# Covering a Greasy Helical Surface Edged with Lysine

The target is a BTB domain-containing protein from Poaceae, the grass family. BTB domains are well known for mediating protein-protein contacts. The site poses a mixed chemical problem: helices present leucine, isoleucine and valine side chains that favor nonpolar partners, while nearby lysines and exposed backbone call for charge or hydrogen bonding. A binder must satisfy both.

Every structure and verdict below was computed, coming from a model's judgment of the interface and not from any experiment.

Target sequence: MSDLKVVLYGKDGVAVKMSVHKNILAENSTFFADKLSRQSSVSNIEVSDCEDAEIYVETVGLMYCSDVKQRLIKQSVPRVLRILKVCSC

Starting binder: MLLKEVLIEAFEEFIERGYIKPSKKKNGDKAFLRFSFKKDGKIFVIYVVDKDDLELSLEELVEKFIKALLKVDDKFENLEDEDNEVIIVIN

Computed backbone of the complex, before any changes:
Amino acid sequence: MSDLKVVLYGKDGVAVKMSVHKNILAENSTFFADKLSRQSSVSNIEVSDCEDAEIYVETVGLMYCSDVKQRLIKQSVPRVLRILKVCSC
Amino acid sequence: MLLKEVLIEAFEEFIERGYIKPSKKKNGDKAFLRFSFKKDGKIFVIYVVDKDDLELSLEELVEKFIKALLKVDDKFENLEDEDNEVIIVIN
């Protein structure tokens, strides 16, 4: 059962909504770990100025996978760089 | 395990497989790390200033490569009038 909604806002005004799990995101992302530890009751996190929503969604999806390295090495160097940039913001 | 850590491992694998090719270059008193990889049928070559000229582990090479490329816009612009190569210099 999901306990968190993450909303991505792009420059085009498009909002992308994801129903996700706090424990999964906190285990995989220092950004979410920090955000969730400071606001334990939060149920909605908004990400403004999202330049690459497609890659952001893919990056969150990878947090749910057990074979992440194998999936990444099948990608191109440039695409994995796009994923890394999302993880670094 | 943080996703960022797995991404670093993937870049290490890219180097081990030869998809990213690191080397050291010197020009006079200045030292550079040189990284090359293919994108869209072209070879991208990144030079990163290497002030310390130290022997670097695979993990350290990946960290320098990633740090340099996080400073570059997603647009990789041609800097040379050479077929199939794009050269970028990071200070």

In the starting model, binder helix 1 supplied most of the contact. Its Leu7, Phe11 and Phe14 covered target residues from Leu72 to Cys87, and its Glu13 formed a salt bridge with target Lys69. Helix 2 added Ile66, Leu69 and Leu70, and strand 2 added Phe37. Each candidate below altered the parent, meaning the best design so far.

## Candidate 1: Glu13 to Arg, Phe37 to Tyr, Asp74 to Glu

This candidate carried arginine in place of Glu13, tyrosine in place of Phe37 and glutamate in place of Asp74. The modelled interface deteriorated severely, and the parent stayed. Glu13 had paired with target Lys69 and touched target Ile73, Phe37 had covered target Val77, and Asp74 had only grazed target Lys85. The model could not place the new version reliably. Tyrosine's polar hydroxyl near Val77 may have contributed, but the mutations came together.

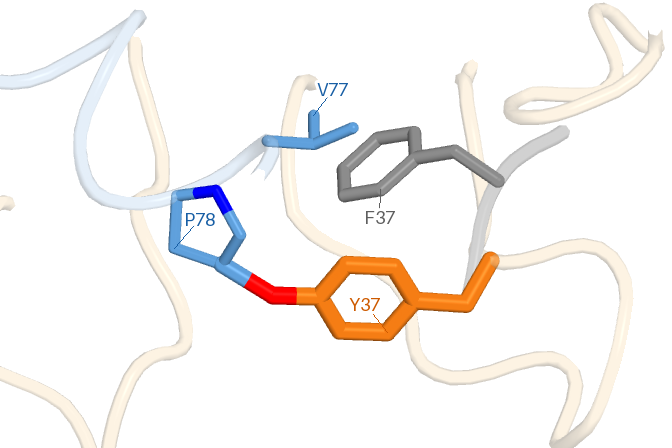
Tyrosine in place of Phe37, with the old side chain in gray, the new one in orange and target Val77 and Pro78 in blue. Dashes in these pictures mark polar contacts in a single prediction; the text goes by what most predictions agree on, which may be fewer bonds.

## Candidate 2: Leu2 to Ile, Ala10 to Ser, Ile66 to Leu

Here the mutations were isoleucine in place of Leu2, serine in place of Ala10 and leucine in place of Ile66. The calculation strongly disfavored the set, so none was kept. In the parent, loop residue Leu2 touched target Asn28, Ser29 and Thr30, Ala10 faced target Leu72, and Ile66 lay against target Leu84. No dependable placement emerged afterwards. One possible cost was serine's polar group facing nonpolar Leu72.

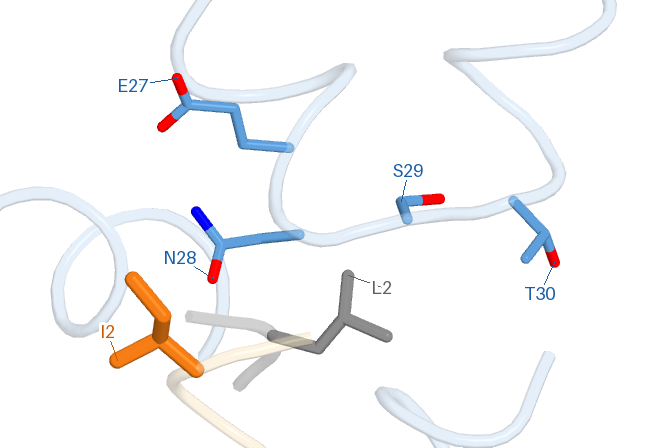
Isoleucine in place of Leu2, shown with target Glu27, Asn28, Ser29 and Thr30.

## Candidate 3: Tyr19 to Asp, Asp29 to Glu, Ile66 to Met

Next came aspartate in place of Tyr19, glutamate in place of Asp29 and methionine in place of Ile66. Predicted binding fell steeply, and the parent was retained. Loop residue Tyr19 had made only slight contact with target Val77, Asp29 had no lasting target contact, and Ile66 covered target Leu84. The model gave no trustworthy arrangement for the new version, and the earlier contacts do not explain so large a loss.

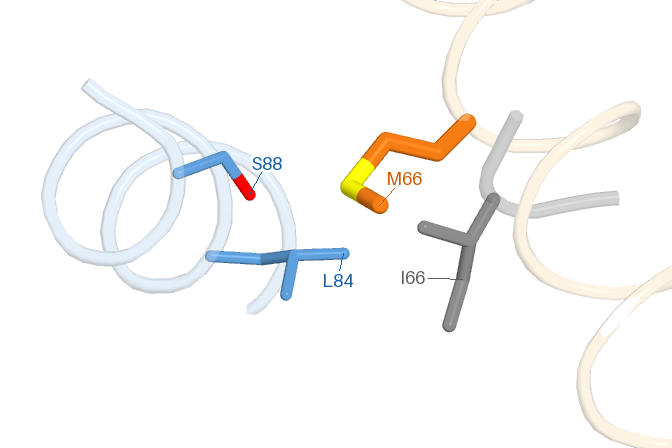
Methionine in place of Ile66, laid onto the earlier design's pose, with target Leu84 and Ser88.

## Candidate 4: Glu9 to Phe, Phe37 to Met, Ile66 to Thr

The mutations were phenylalanine in place of Glu9, methionine in place of Phe37 and threonine in place of Ile66. Again the modelled interface was far worse, and the parent remained. Glu9 had lightly touched target Lys69, while Phe37 and Ile66 had covered target Val77 and Leu84. The new binding arrangement was too uncertain to read. Threonine, smaller and more polar than isoleucine, was perhaps a poor partner for Leu84.

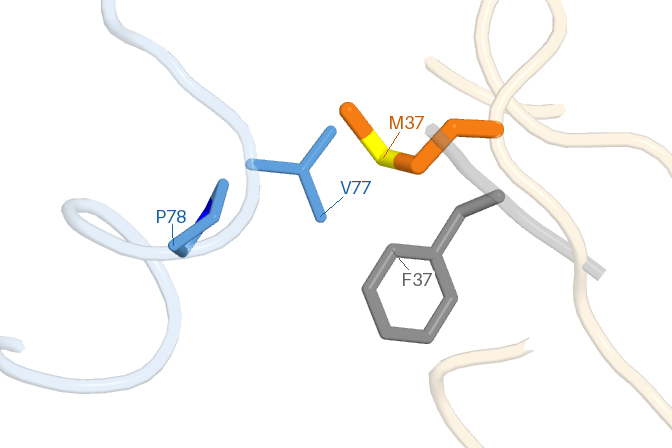
Methionine in place of Phe37, with target Val77 and Pro78.

## Candidate 5: Phe11 to His, Glu13 to Pro, Arg17 to Lys

All three mutations fell in helix 1: histidine in place of Phe11, proline in place of Glu13 and lysine in place of Arg17. The calculation disfavored them by a wide margin, and the parent stood. Phe11 had nestled against target Val80, Leu81 and Leu84, Glu13 had paired with target Lys69, and Arg17 had skimmed target Ile73. The model lost its confidence in the placement. Proline fits poorly inside a helix, which may have mattered here.

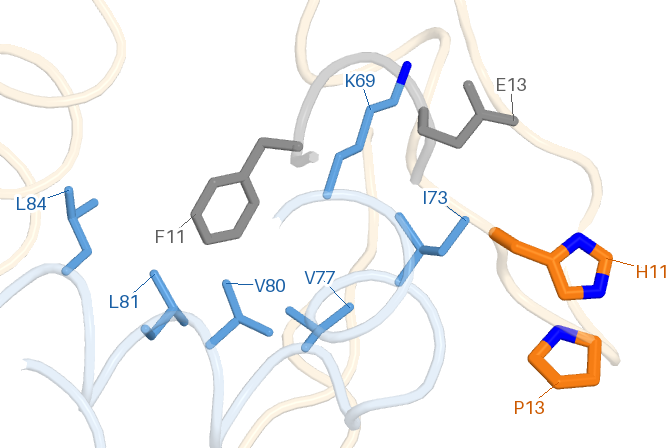
Histidine in place of Phe11 and proline in place of Glu13, laid onto the earlier design's pose, with target Lys69, Ile73, Val77, Val80, Leu81 and Leu84.

## Candidate 6: Leu7 to Ile, Glu13 to Lys, Tyr19 to Glu

This version had isoleucine in place of Leu7, lysine in place of Glu13 and glutamate in place of Tyr19. The modelled interface improved, and all three mutations passed into the new parent. Ile7 kept Leu7's contacts with target Leu72, Ile83, Leu84 and Cys87. Lys13 gave up the salt bridge with target Lys69 but still touched target Ile73, and Glu19 only brushed target Val77. The unchanged Arg17 gained a side-chain hydrogen bond to the backbone of Ile73, which may have helped. No single mutation can take the credit.

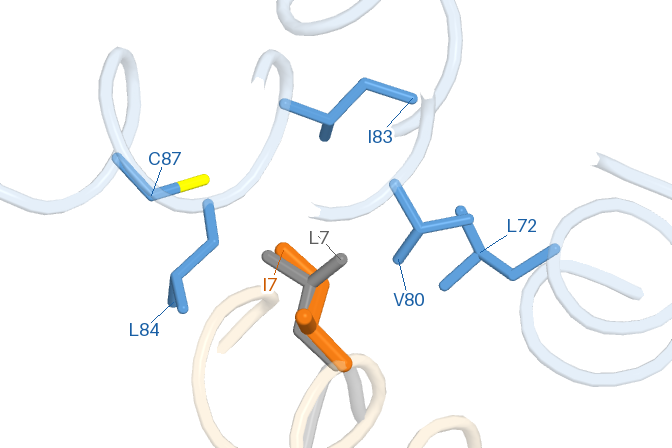
Isoleucine in place of Leu7, with target Leu72, Val80, Ile83, Leu84 and Cys87.

## Candidate 7: Val6 to Ala, Lys13 to Glu, Ile20 to Leu

Alanine in place of Val6, glutamate in place of Lys13 and leucine in place of Ile20 were tried together. The calculation favored the combination, which became the parent. Ala6 still met target Val68 and Lys69. Glu13 touched target Ile73 without regaining the original salt bridge, and Leu20 had a lighter hold on target Val77. Elsewhere, Leu3 gained a backbone hydrogen bond to target Asn28 and Ile7 reached target Val80, while Leu2 lost its packing on Asn28, Ser29 and Thr30. The smaller Ala6 may have eased this rearrangement, though its effect was not isolated.

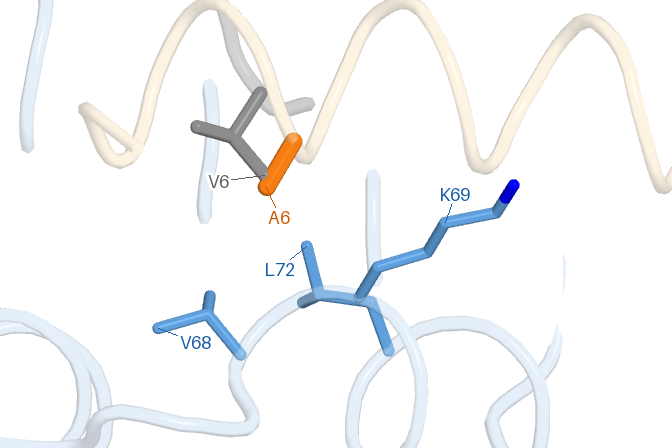
Alanine in place of Val6, with target Val68, Lys69 and Leu72.

## Candidate 8: Phe32 to Tyr, Lys38 to Glu, Ile66 to Met

The set was tyrosine in place of Phe32, glutamate in place of Lys38 and methionine in place of Ile66. Its modelled interface was much poorer, and the parent was unchanged. Phe32 had no steady target contact before or after. Lys38 lost its faint touch on target Pro78, and position 66 no longer reached target Leu84. Phe11 moved from target Val77 to Leu84, and Phe14 lost target Ser76. Less nonpolar cover from position 66 may explain part of the decline.

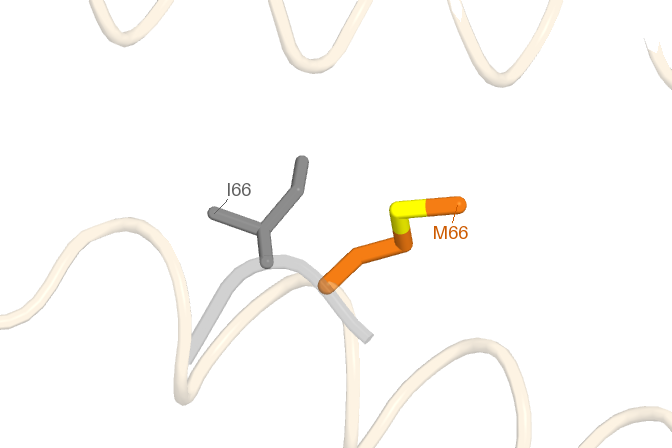
Methionine in place of Ile66, with the old binder laid onto the new pose and no target residue close enough to be drawn.

## Candidate 9: Leu2 to Phe, Phe11 to Trp, Leu20 to Met

This candidate combined phenylalanine in place of Leu2, tryptophan in place of Phe11 and methionine in place of Leu20. Predicted binding worsened greatly, so the mutations were dropped. Phe11 had been in firm contact with target Val77, Val80 and Leu81. Leu2 had lightly met target Glu27 and Asn28, and Leu20 had done the same with Val77. The new placement could not be trusted. Tryptophan's extra bulk may have suited the Phe11 site poorly.

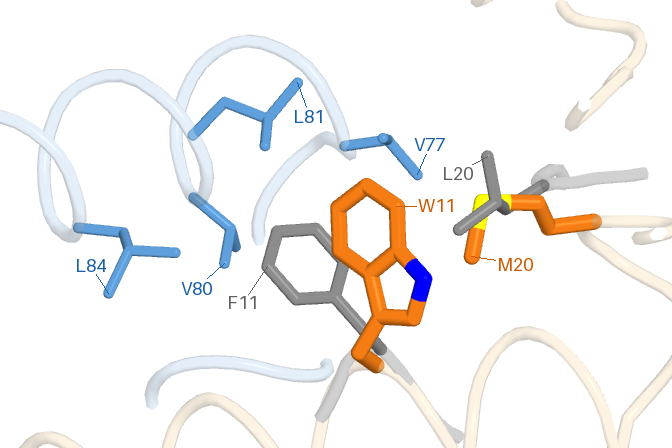
Tryptophan in place of Phe11 and methionine in place of Leu20, with target Val77, Val80, Leu81 and Leu84.

## Candidate 10: Ala6 to Val, Phe14 to Leu, Phe37 to Trp

Valine in place of Ala6, leucine in place of Phe14 and tryptophan in place of Phe37 made up the next set. The calculation weighed heavily against it, and the parent stayed. The binder shifted on the target. Leu14 kept target Ile73 but lost Gln75, Ser76, Val77 and Val80, Val6 lost Lys69, and Trp37 lost Pro78. Leu3 also lost its backbone bond to target Asn28, although Leu2 regained contacts nearby. Leucine, smaller than phenylalanine and without a ring, may have left too much uncovered.

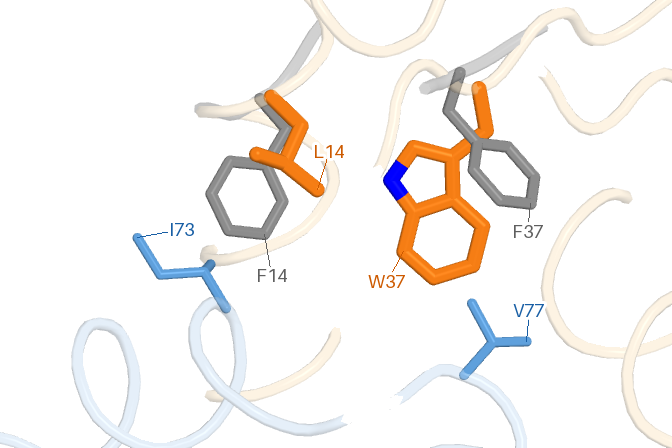
Leucine in place of Phe14 and tryptophan in place of Phe37, with the old binder laid onto the new pose and target Ile73 and Val77.

## Candidate 11: Phe11 to Leu, Phe14 to His, Leu70 to Ala

The mutations were leucine in place of Phe11, histidine in place of Phe14 and alanine in place of Leu70. The modelled interface suffered a large setback, and none was carried forward. Leu11 lost target Val77. His14 gained side-chain hydrogen bonds to the backbone of target Leu72 and Gln75 but no longer packed against Val80. Ala70 merely grazed target Lys85, where Leu70 had also covered Leu84 and Ser88. Arg17's bond to Ile73 vanished too. The new polar bonds apparently did not repay the lost nonpolar cover.

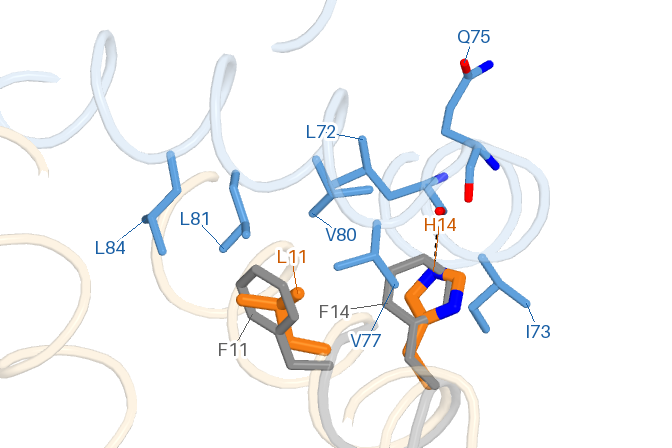
Histidine in place of Phe14 and leucine in place of Phe11, with target Leu72, Ile73, Gln75, Val77, Val80, Leu81 and Leu84.

## Candidate 12: Ile66 to Met, Leu69 to Ala, Ile90 to Val

This set placed methionine in place of Ile66, alanine in place of Leu69 and valine in place of Ile90. The calculation favored it, and all three mutations entered the parent. Met66 kept contact with target Leu84. Ala69 still touched target Leu81, though residue 69 lost its backbone hydrogen bond to target Lys85. Residue 90, in strand 4, had no steady target contact either way. These contacts do not account for the gain. Methionine at position 66 had fared badly in other company, so its effect seems to depend on context.

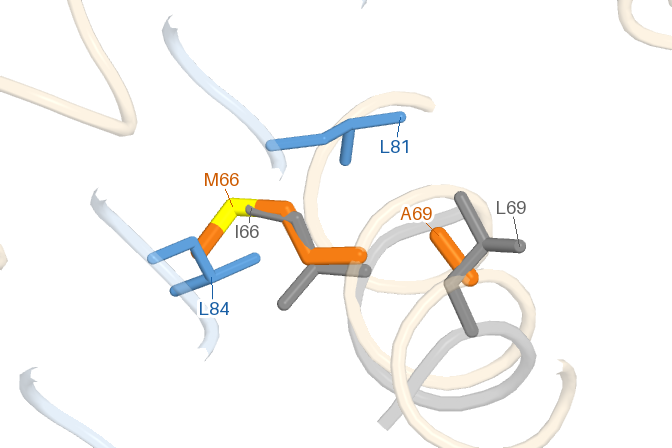
Alanine in place of Leu69 and methionine in place of Ile66, with target Leu81 and Leu84.

## Candidate 13: Met1 to Pro, Leu2 to Ser, Asp73 to Ser

Proline in place of Met1, serine in place of Leu2 and serine in place of Asp73 were introduced together. The prediction was essentially level, and the parent was kept. Met1 had no steady target contact, and position 2 went on making only slight contact with target Asn28. In helix 2, Asp73 had formed a salt bridge with target Lys85, and Ser73 replaced it with a hydrogen bond. Glu9 also lost its salt bridge with target Lys69. These charge pairs may carry modest weight in the calculation.

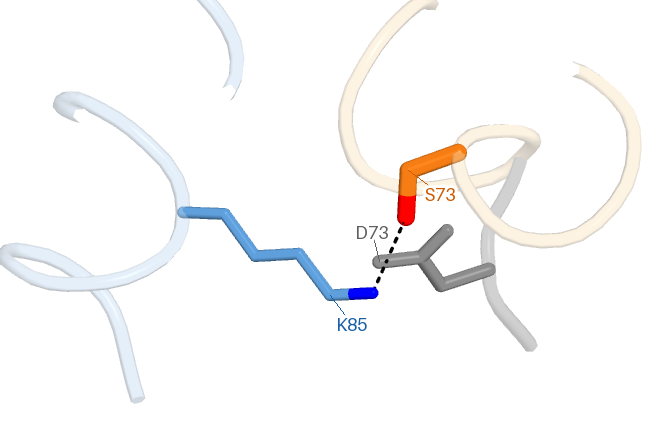
Serine in place of Asp73, with target Lys85.

## Candidate 14: Phe44 to Leu, Ala69 to Val, Asp73 to Ser

Here leucine in place of Phe44 joined valine in place of Ala69 and serine in place of Asp73. The outcome was about even, so the parent did not change. Phe44, in strand 3, had no steady target contact, and neither did its replacement. Val69 still covered target Leu81, as another small nonpolar side chain might be expected to do. Ser73 lost the salt bridge but stayed against target Lys85.

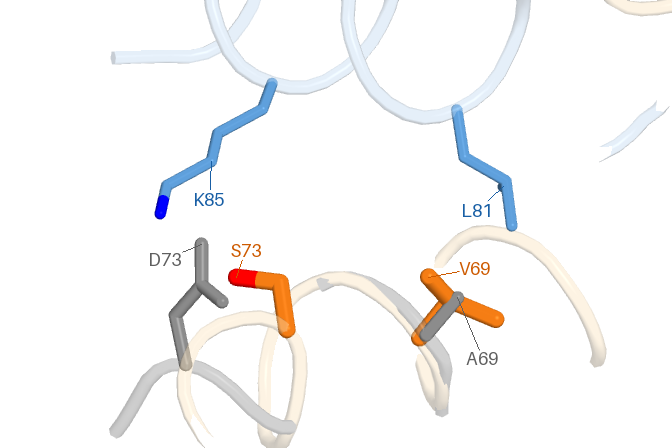
Valine in place of Ala69 and serine in place of Asp73, with target Leu81 and Lys85.

## Candidate 15: Phe11 to Leu, Lys39 to Leu, Asp73 to Ser

The mutations were leucine in place of Phe11, leucine in place of Lys39 and serine in place of Asp73. The modelled interface held roughly steady, and the parent was retained. Leu11 kept target Val80 but lost Val77 and Leu81. Leu39 stayed against target Pro78, and Ser73 against Lys85, without the salt bridge. Binder Phe76 newly covered Leu81, which may have offset some of the loss, while binder Glu77 came near the like-charged target Glu51.

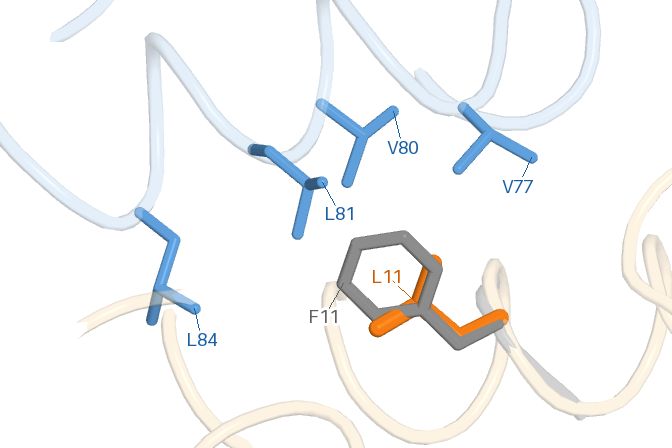
Leucine in place of Phe11, with target Val77, Val80, Leu81 and Leu84.

## Candidate 16: Lys4 to Met, Phe11 to Ile, Phe14 to Ile

Methionine in place of Lys4 was combined with isoleucine in place of both Phe11 and Phe14. The calculation strongly disfavored the result, and the parent remained. Lys4 had barely met target Ser88. Phe11 had covered target Val77, Val80 and Leu81, and Phe14 had spanned Ile73, Gln75, Ser76, Val77 and Val80. The model offered no reliable new placement. Isoleucine may have been too small to replace Phe14's broad cover.

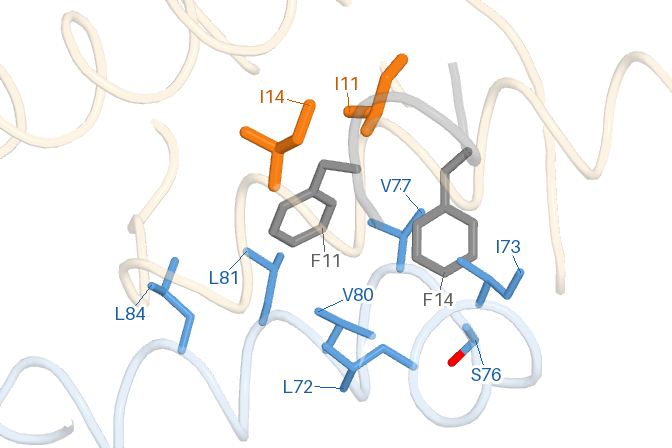
Isoleucine in place of Phe14 and of Phe11, laid onto the earlier design's pose, with target Leu72, Ile73, Ser76, Val77, Val80, Leu81 and Leu84.

## Candidate 17: Ala6 to Leu, Glu13 to Ser, Phe14 to Trp

This candidate had leucine in place of Ala6, serine in place of Glu13 and tryptophan in place of Phe14. Its predicted interface was far weaker, and the parent was kept. Trp14 held all of Phe14's contacts and added a side-chain hydrogen bond to the backbone of target Ile73. Ser13 bonded to target Lys69 but lost Ile73, and Leu6 still met target Val68. Elsewhere, Leu3 lost target Met63, Glu9 its salt bridge with Lys69, and Phe37 its contact with Leu81. Added bulk at positions 6 and 14 may have disturbed these neighbors.

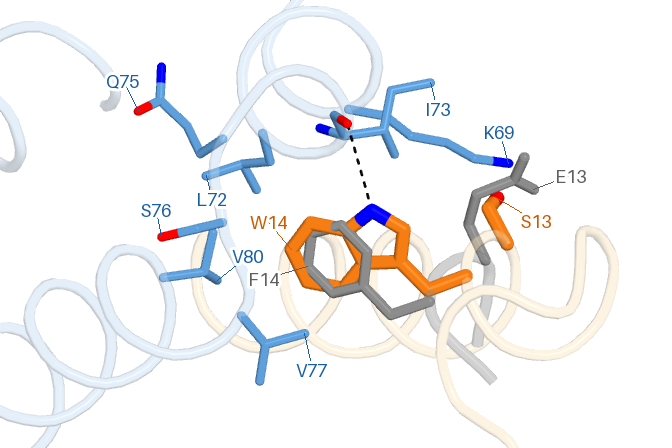
Tryptophan in place of Phe14 and serine in place of Glu13, with target Lys69, Leu72, Ile73, Gln75, Ser76, Val77 and Val80.

## The best design and what this target wants

The best design was candidate 12, predicted to be far better than the start. It combined Ala6, Ile7, Glu19, Leu20, Met66, Ala69 and Val90 with the original Glu13.

Final binder: MLLKEAIIEAFEEFIERGELKPSKKKNGDKAFLRFSFKKDGKIFVIYVVDKDDLELSLEELVEKFMKAALKVDDKFENLEDEDNEVIIVVN

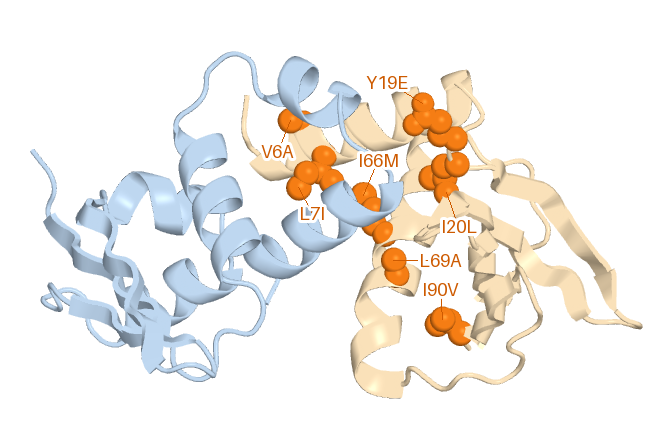
The whole final complex, with the target in pale blue, the binder in pale orange and the side chains that differ from the start as orange spheres.

The predictions favored a nonpolar core with polar contacts around it. Phe14 and Phe37 were its clearest anchors, covering the target from Ile73 to Leu81. Every set that replaced either one fared far worse, although other mutations were always present. Phe11 supported them on Val77, Val80 and Leu81. Leucine there was tolerated in one set but not in another, while the sets with histidine, tryptophan or isoleucine all did badly.

Beside target Val68, position 6 appeared to suit small alanine, since the later sets with valine or leucine fell sharply. Position 69, facing target Leu81, accepted alanine or valine. Position 66 called for a nonpolar side chain against target Leu84, but methionine worked only in some company. Leu70 covered Leu84 and Ser88, and the one set that trimmed it to alanine lost ground.

At the edges, Glu9 suited target Lys69, Arg17 suited the backbone of Ile73, and Leu3's backbone suited Asn28. Asp73 paired with target Lys85, yet serine there left the prediction level in every set. Position 13 was harder to read: glutamate and lysine both appeared in improved designs, while the sets with arginine, proline or serine did poorly.

For a new binder, the predictions favor keeping the aromatic anchors, using small side chains where the helix runs close to Val68, and treating charge pairs as support. They advise against trading nonpolar cover for a few new hydrogen bonds.